# Side-chain swaps in an antibody Fv against an addiction module antitoxin

Target, the addiction module antitoxin from Pseudomonadota: MLVKWRPEAIVALTEIIDYIEQHNPISAASLHRTIVAATEHLSSMPYGFKQGRLSGTREMVVHPNYLVVYRVLEQVEILNVLHTRQEYPSDTIVLFHSTLRQ

Starting Fv, with VH and VL each numbered sequentially: VH: EVQLVESGGGLVQPGGSLRLSCAASGFNVGNYNMNWVRQAPGKGLEWVGEIDAPVLGGTTHYAESVKGRFTISRDDSKNSLYLQMNSLKTEDTAVYYCARRVFFKSPSGSNVSTLDPWGQGTTVTVSS VL: DIVMTQTPLSLSVTPGQPASISCKSSQSLDDSDELNGLNWVLQKPGQSPQRLIYEVSNRFSGVPDRFSGSGSGTDFTLKISRVEAEDVGVYYCMQTLGNITFGQGTKLEIK

Computed backbone of the complex, before any changes:
């Protein structure tokens, strides 16, 4: 099953990785590899993780401090990357247009 | 502190091949989407292609003008980006830049992206 | 791909006077898709391109406040309130919603 990242998730991931890399490059590389491996699991086991706090979503814990929020449609959509103690949902999920890459 | 340095440019005949390299420092190329942009003599900037970060699927995207002839790759162990150019045409004569695509949150709360940094460029001349 | 069209392609300005550059996109860049991709990029003579403005109107760190961007939908403008000698170069609008595309560039010169 194809995995697609929404812009909010891309931004969240980039900011997390960049912050960690400035303090501990080894940990940043480790987290990045862990997330890559985890998204491969989503492509084969999209329902393998717990239902999320927002209806229609699921949560995949990728690190003691980080989780991935996703949903399963015709493809897996990565909606956000959050700190495990971060409060959400803050807003109702809205319909997103695809990127202009087709 | 972040930096990109291109190399591998030169003179090549039409139909020839050339491989450009882009060495990164101050960040890991494997965490970012990486781009090639070119500029023909006296002309404007033209996007050549992008390779997505591995976490985003690692796929490549190309301008129609180079599709099927150019291949973008990366080697994370060398922290480097590459552009393999085959079946070169005189129209491919240009300075070639690599650039990192960065996604971030703006003060308004919107998601945005830009190209930063840019390398200094390497010159490719395709001529008989 | 989104086509970006700049006018004028060349601009000659007396130091201290204002300059204005227009950029039009072939489709709206105002999108509910959480990504706003309108940037301005400057290439000074003999240098590689450098970032100037993102999200239509936000200056990057180090960009003087005499630079301002505005617009929405398909119509965008870059203004320089008082042109200085260091402002010479070629200005490009750039969209990053999909495959990146640039305007043709506007060459700014001092007369």
């Amino acid at each position: 099953m194809l995995v697609k990242w929404r812009p909010e998730a891309i931004v969240a991931l980039t900011e997390i990785i960049d912050y960690i890399e400035q303090h501990n490059p080894i940990s940043a590389a480790s987290l990045h590899r862990t997330i890559v491996a985890a998204t491969e699991h989503l492509s084969s086991m999209p329902y393998g993780f717990k239902q999320g706090r927002l209806s229609g979503t699921r949560e995949m814990v990728v690190h003691p401090n980080y989780l991935v929020v996703y949903r399963v449609l015709e493809q897996v959509e990565i909606l956000n990357v959050l700190h495990t103690r971060q409060e959400y949902p803050s807003d109702t999920i809205v319909l997103f247009h695809s990127t202009l890459r087709q | 502190e972040v930096q990109l340095v291109e190399s591998g440019g030169g003179l090549v005949q039409p139909g020839g091949s050339l491989r450009l390299s882009c060495a990164a420092s101050g960040f890991n190329v494997g965490n970012y989407n990486m781009n090639w942009v070119r500029q023909a003599p006296g002309k404007g900037l033209e996007w050549v292609g992008e390779i997505d970060a591995p976490v985003l699927g690692g796929t490549t995207h190309y301008a129609e003008s180079v599709k099927g002839r150019f291949t973008i790759s990366r080697d994370d162990s060398k922290n480097s980006l590459y552009l393999q150019m085959n079946s070169l045409k005189t129209e491919d004569t240009a300075v070639y830049y690599c650039a990192r695509r960065v996604f971030f949150k703006s003060p308004s709360g919107s998601n945005v992206s830009t190209l930063d940094p840019w390398g200094q460029g390497t010159t490719v001349t395709v001529s008989s | 791909d989104i086509v970006m069209t700049q006018t004028p392609l060349s601009l000659s300005v007396t130091p201290g006077q204002p300059a204005s550059i227009s950029c039009k996109s072939s489709q709206s860049l105002d999108d509910s898709d959480e990504l706003n991709g309108l940037n301005w990029v400057l290439q000074k003579p003999g240098q590689s391109p450098q970032r100037l403005i993102y999200e239509v109107s936000n200056r990057f760190s180090g960009v003087p406040d005499r630079f301002s961007g505005s617009g929405s939908g398909t119509d965008f403008t870059l203004k320089i309130s008082r042109v200085e000698a260091e402002d010479v170069g070629v200005y490009y609008c750039m969209q990053t919603l999909g495959n990146i595309t640039f305007g043709q560039g506007t060459k700014l010169e001092i007369k």

All structures and binding outcomes here are computed predictions, untested by experiment.

## VH Asn28Thr + VH Tyr32Arg

With VH Asn28Thr + VH Tyr32Arg, the starting design is predicted to be outperformed as a binder. VH Tyr32 hydrogen-bonds to target Asp18, whereas arginine forms salt bridges with both Asp18 and Glu21. VH Thr28 retains a hydrogen bond to target Glu21 and adds one involving the backbone, while VH Phe103 gains contact with target Thr14. Positive charge plausibly suits this acidic helix face, although either swap may contribute. This variant becomes the running best.

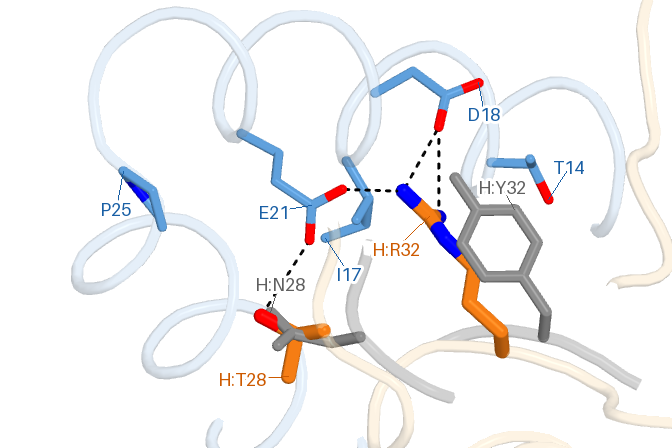
VH Asn28Thr + VH Tyr32Arg near target Asp18 and Glu21, with old side chains gray, new ones orange and target residues blue. The close-ups each come from a single predicted structure, whose polar contacts are dashed; the text follows the consensus of the predictions, so the two can differ.

## VH Phe27Arg + VL Leu35Asn

When it comes to VH Phe27Arg + VL Leu35Asn, predicted binding gets far worse. In the running best, VH Phe27 only grazes target Glu21, and VL Leu35 rests against target Pro7. The variant cannot be placed reliably, so the cost of making these hydrophobic positions polar is only a possible explanation.

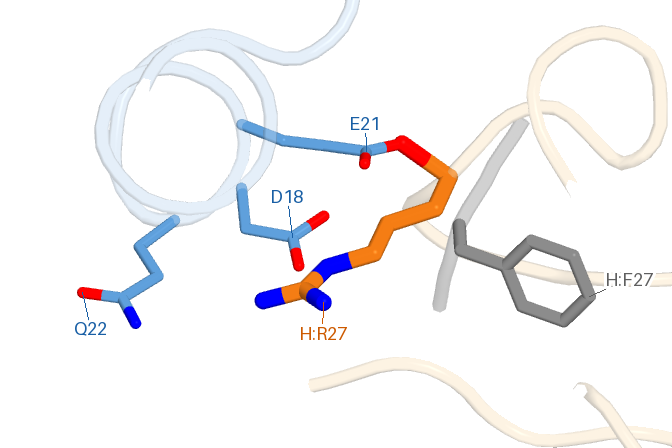
VH Phe27Arg near target Asp18, Glu21 and Gln22.

## VH Thr28Ser + VH Phe103Leu

After VH Thr28Ser + VH Phe103Leu, the binder shows a large predicted loss in affinity. Beforehand, VH Thr28 hydrogen-bonds to target Glu21 and VH Phe103 covers target Ile10, Val11 and Thr14. Both replacements are smaller, but no dependable structure shows which matters.

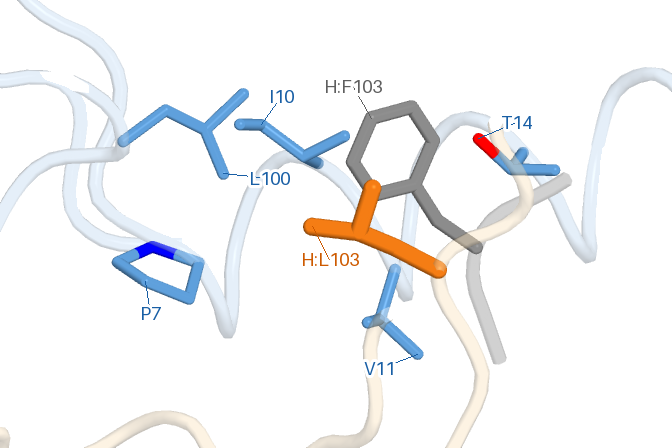
VH Phe103Leu beside target Ile10, Val11 and Thr14.

## VH Arg32Ser + VH Phe103Val

If VH Arg32Ser + VH Phe103Val goes ahead, the running best is expected to remain by far the better binder. The variant's placement is uncertain. Serine cannot reproduce the salt bridges to target Asp18 and Glu21, a plausible cost, though inseparable here from losing the ring against target Ile10, Val11 and Thr14.

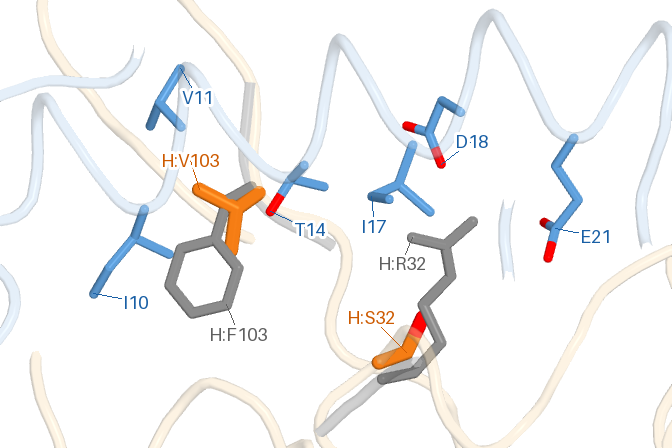
VH Arg32Ser + VH Phe103Val, overlaid on the earlier design's pose, near target Ile10, Val11, Asp18 and Glu21.

## VH Lys105Phe + VL Glu34Asp

With VH Lys105Phe + VL Glu34Asp, modelled binding gets much worse. VH Lys105 pairs with target Glu8 and also contacts Val11 and Glu15, while VL Glu34 pairs with target Arg6. Removing one charge and shortening the other side chain may disrupt these salt bridges, but no trustworthy complex emerges to confirm it.

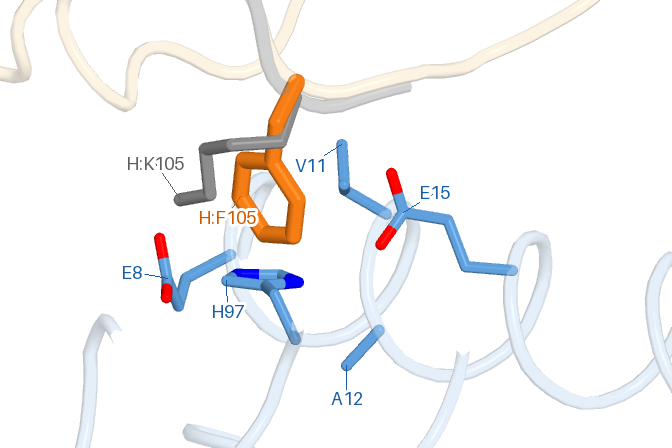
VH Lys105Phe, overlaid on the earlier design's pose, near target Glu8, Val11 and Glu15.

## VH Val55Leu + VL Glu34Val

After VH Val55Leu + VL Glu34Val, computed affinity falls far below that of the running best. VH Val55 nestles among target Trp5, Leu13, His32, Ile35 and Val36, where leucine may fit poorly. VL Val34 also lacks the charge to pair with target Arg6. Both explanations are tentative, since the variant's binding geometry is unresolved.

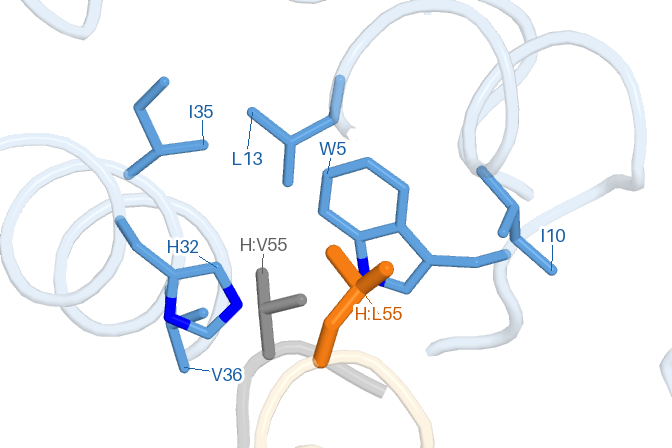
VH Val55Leu among target Trp5, Leu13, His32, Ile35 and Val36.

## VH Pro54Gly + VL Leu35Pro

Against VH Pro54Gly + VL Leu35Pro, the running best is predicted to be much the better binder. VH Pro54 lies against target His32, and VL Leu35 against target Pro7. Removing one proline and introducing another could reshape both loops, although the new contacts cannot be assigned with confidence.

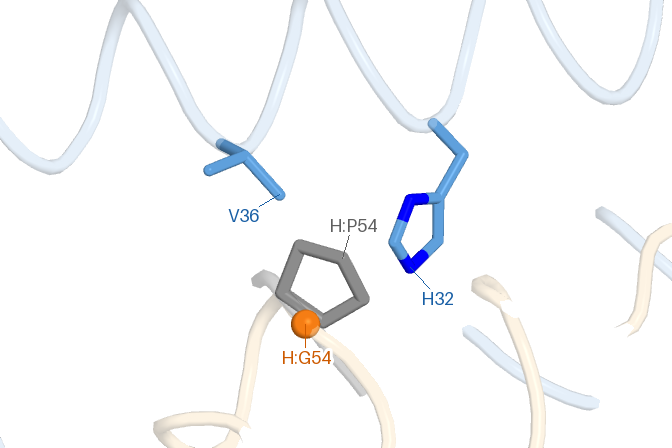
VH Pro54Gly near target His32 and Val36.

## VH Asn31Leu + VH Pro54Leu

For VH Asn31Leu + VH Pro54Leu, predicted binding gets better. VH Leu31 keeps asparagine's contacts with target Ile17 and His32 and also reaches Ala28, suggesting that this largely nonpolar patch favors a hydrophobic partner. VH Leu54 merely brushes target His32 and Val36, where proline sat against His32. Neither swap is isolated, and both are carried forward.

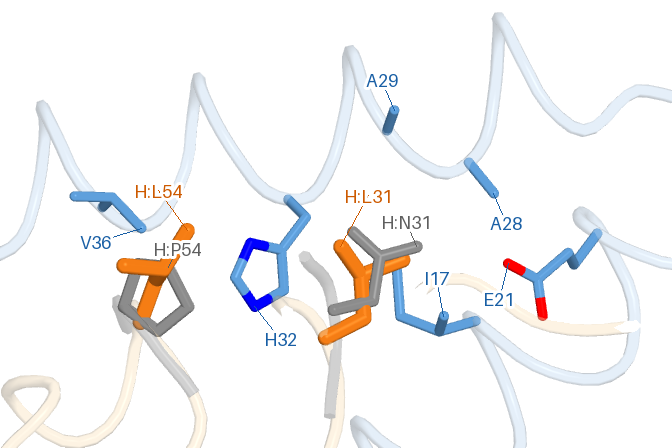
VH Asn31Leu + VH Pro54Leu near target Ile17, Ala28, His32 and Val36.

## VH Val102Gln + VL Leu35Phe

After VH Val102Gln + VL Leu35Phe, the binder shows a predicted gain in affinity. VH Val102 has no persistent target contact, whereas glutamine hydrogen-bonds to target Asp18. At VL position 35, the broader ring extends contact from target Pro7 to Ile10 and Val11. Either addition could explain the gain, and both enter the running best.

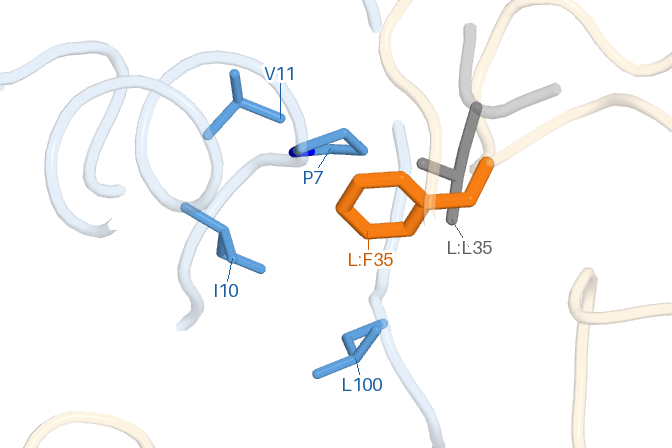
VL Leu35Phe beside target Pro7, Ile10 and Val11.

## VH Ala53Ser + VH Phe103Val

If VH Ala53Ser + VH Phe103Val goes ahead, the running best is roughly matched in predicted binding and stays in place. VH position 53 still skims target His32, and VH Val103 preserves contact with target Ile10, Val11 and Thr14, although VH Val55 loses its backbone hydrogen bond to target Trp5. The ring seems dispensable here, which suggests that its earlier replacement by valine suffered from the accompanying VH Arg32Ser or the different background.

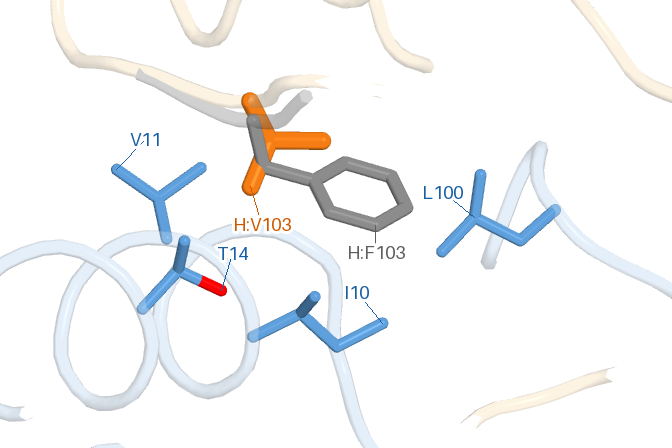
VH Phe103Val beside target Ile10, Val11 and Thr14.

## VH Asn111Pro + VL Leu97Ala

With VH Asn111Pro + VL Leu97Ala, modelled binding stays about where it was. VH Asn111 touches target Pro7 and Val11 and hydrogen-bonds to Glu8, whereas proline simply rests against Pro7 and Glu8. VH Lys105 also loses its salt bridge, so polar bonds to target Glu8 appear expendable. VL position 97 makes no lasting contact either way, and neither swap is kept.

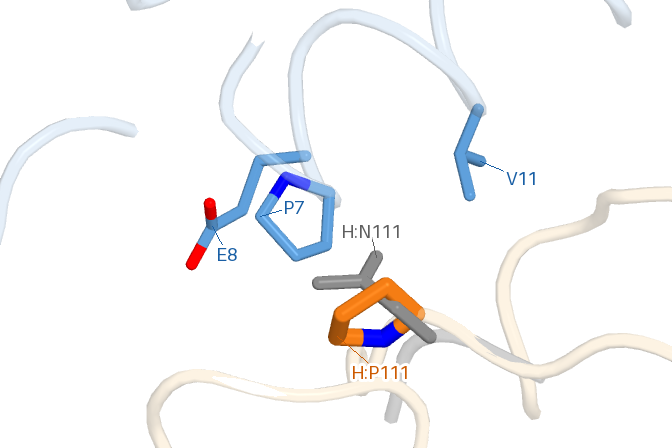
VH Asn111Pro near target Pro7, Glu8 and Val11.

## VH Leu31Phe + VH Asn111Pro

After VH Leu31Phe + VH Asn111Pro, computed affinity is near parity with the running best, which is retained. VH Phe31 reaches beyond leucine's current partners, target Ile17 and His32, to Glu21, Ala28 and Ala29. The hydrogen bond and salt bridge to target Glu8 again disappear. Broader contact brings no evident net benefit.

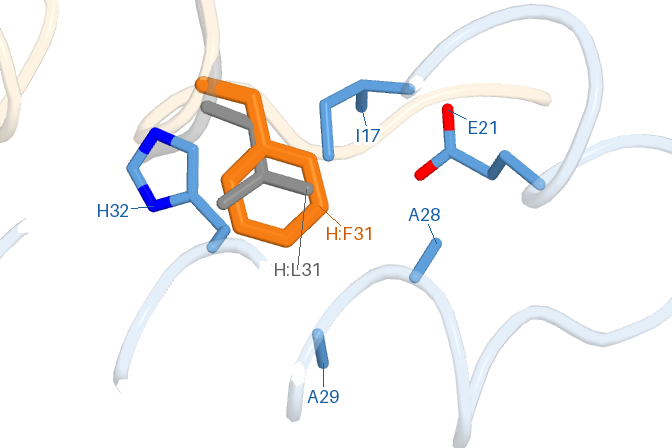
VH Leu31Phe among target Ile17, Glu21, Ala28, Ala29 and His32.

## VH Ala53Ile + VL Phe35Trp

VH Ala53Ile + VL Phe35Trp is expected to roughly match the running best as a binder and is not adopted. Isoleucine meets target His32 more fully than alanine, and tryptophan covers target Pro7, Ile10 and Val11 as phenylalanine does. Gains elsewhere, including a backbone hydrogen bond between VH Val55 and target His32, may offset the lost bond between VH Gln102 and target Asp18.

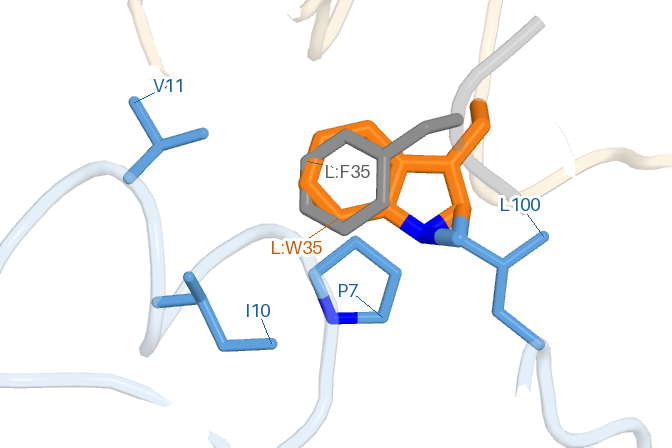
VL Phe35Trp beside target Pro7, Ile10 and Val11.

## VH Arg32Tyr + VH Phe104Asn

When it comes to VH Arg32Tyr + VH Phe104Asn, predicted binding gets worse. Tyrosine offers hydrogen bonds in place of the salt bridges to target Asp18 and Glu21. VH position 104 remains marginal to target Val11 and Glu15, and VH Asn111 loses its bond to target Glu8. The missing charge is a likely, though unisolated, cause.

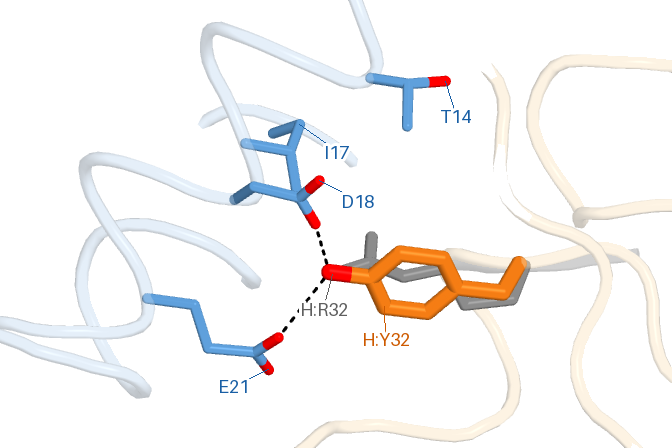
VH Arg32Tyr near target Asp18 and Glu21.

## VH Gly30Asn + VL Glu34Ile

After VH Gly30Asn + VL Glu34Ile, predicted affinity is about level with the running best, which stands. Before and after, VH position 30 only grazes target His32, and VL position 34 only grazes target Pro7. VL Glu34 no longer pairs with target Arg6 in this background, perhaps explaining the tolerance. VH Asn111 loses its hydrogen bond to target Glu8 without apparent cost.

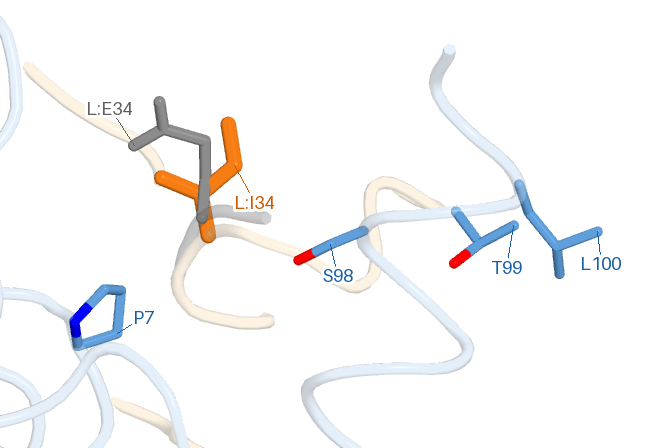
VL Glu34Ile near target Pro7, Ser98, Thr99 and Leu100.

## VH Arg32Asn + VH Val55Ser

If VH Arg32Asn + VH Val55Ser goes ahead, the running best is predicted to be the far better binder. Asparagine forfeits the salt bridges and scarcely reaches target Asp18, which also loses its bond to VH Gln102. VH Ser55 makes backbone hydrogen bonds to target Trp5 and His32 but gives up valine's packing with Trp5, Leu13, Ile35 and Val36. Lost charge and lost hydrophobic contact may both contribute.

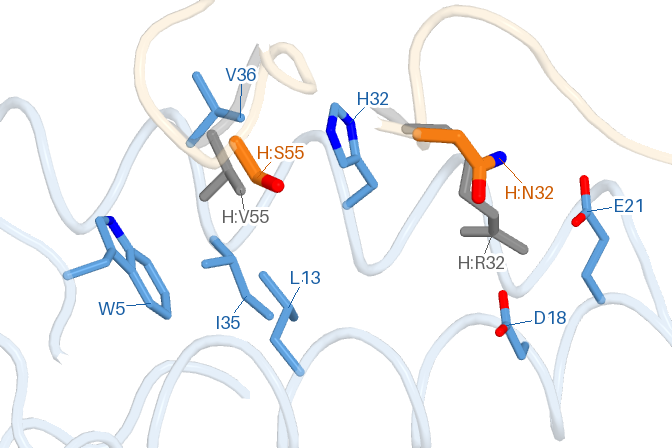
VH Arg32Asn + VH Val55Ser near target Trp5, Leu13, Asp18, Glu21 and His32.

## The overall best design and what the target favors

The overall best carries VH Asn28Thr + VH Asn31Leu + VH Tyr32Arg + VH Pro54Leu + VH Val102Gln + VL Leu35Phe. Its interface is confidently modelled, and it is predicted to bind far better than the starting design.

Final sequence: VH: EVQLVESGGGLVQPGGSLRLSCAASGFTVGLRNMNWVRQAPGKGLEWVGEIDALVLGGTTHYAESVKGRFTISRDDSKNSLYLQMNSLKTEDTAVYYCARRQFFKSPSGSNVSTLDPWGQGTTVTVSS VL: DIVMTQTPLSLSVTPGQPASISCKSSQSLDDSDEFNGLNWVLQKPGQSPQRLIYEVSNRFSGVPDRFSGSGSGTDFTLKISRVEAEDVGVYYCMQTLGNITFGQGTKLEIK

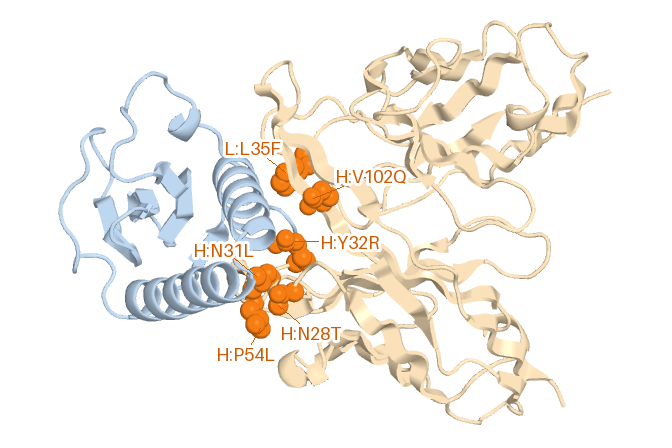
The whole final complex, with the target pale blue, the binder pale orange and side chains that differ from the start as orange spheres.

The predictions favor arginine at VH position 32 facing target Asp18 and Glu21, supported by hydrogen bonds from VH Thr28 and Gln102. Elsewhere they mainly favor hydrophobic side chains: compact VH Val55 among target Trp5, Leu13, His32, Ile35 and Val36, with VH Leu56 alongside, and leucine or phenylalanine at VH position 31 against target Ile17 and His32. Target Pro7, Ile10 and Val11 suit an aromatic residue at VL position 35, while VH position 103 accepts phenylalanine or, in the final background, valine.

Polar bonds to target Glu8 appear optional, and further bulk at VH positions 31 and 53 or VL position 35 shows no clear advantage. Since every swap is paired with another, individual warnings remain inferences, but the predictions disfavor neutralizing VH Arg32, enlarging VH Val55 or making it polar, and placing asparagine or proline at VL position 35.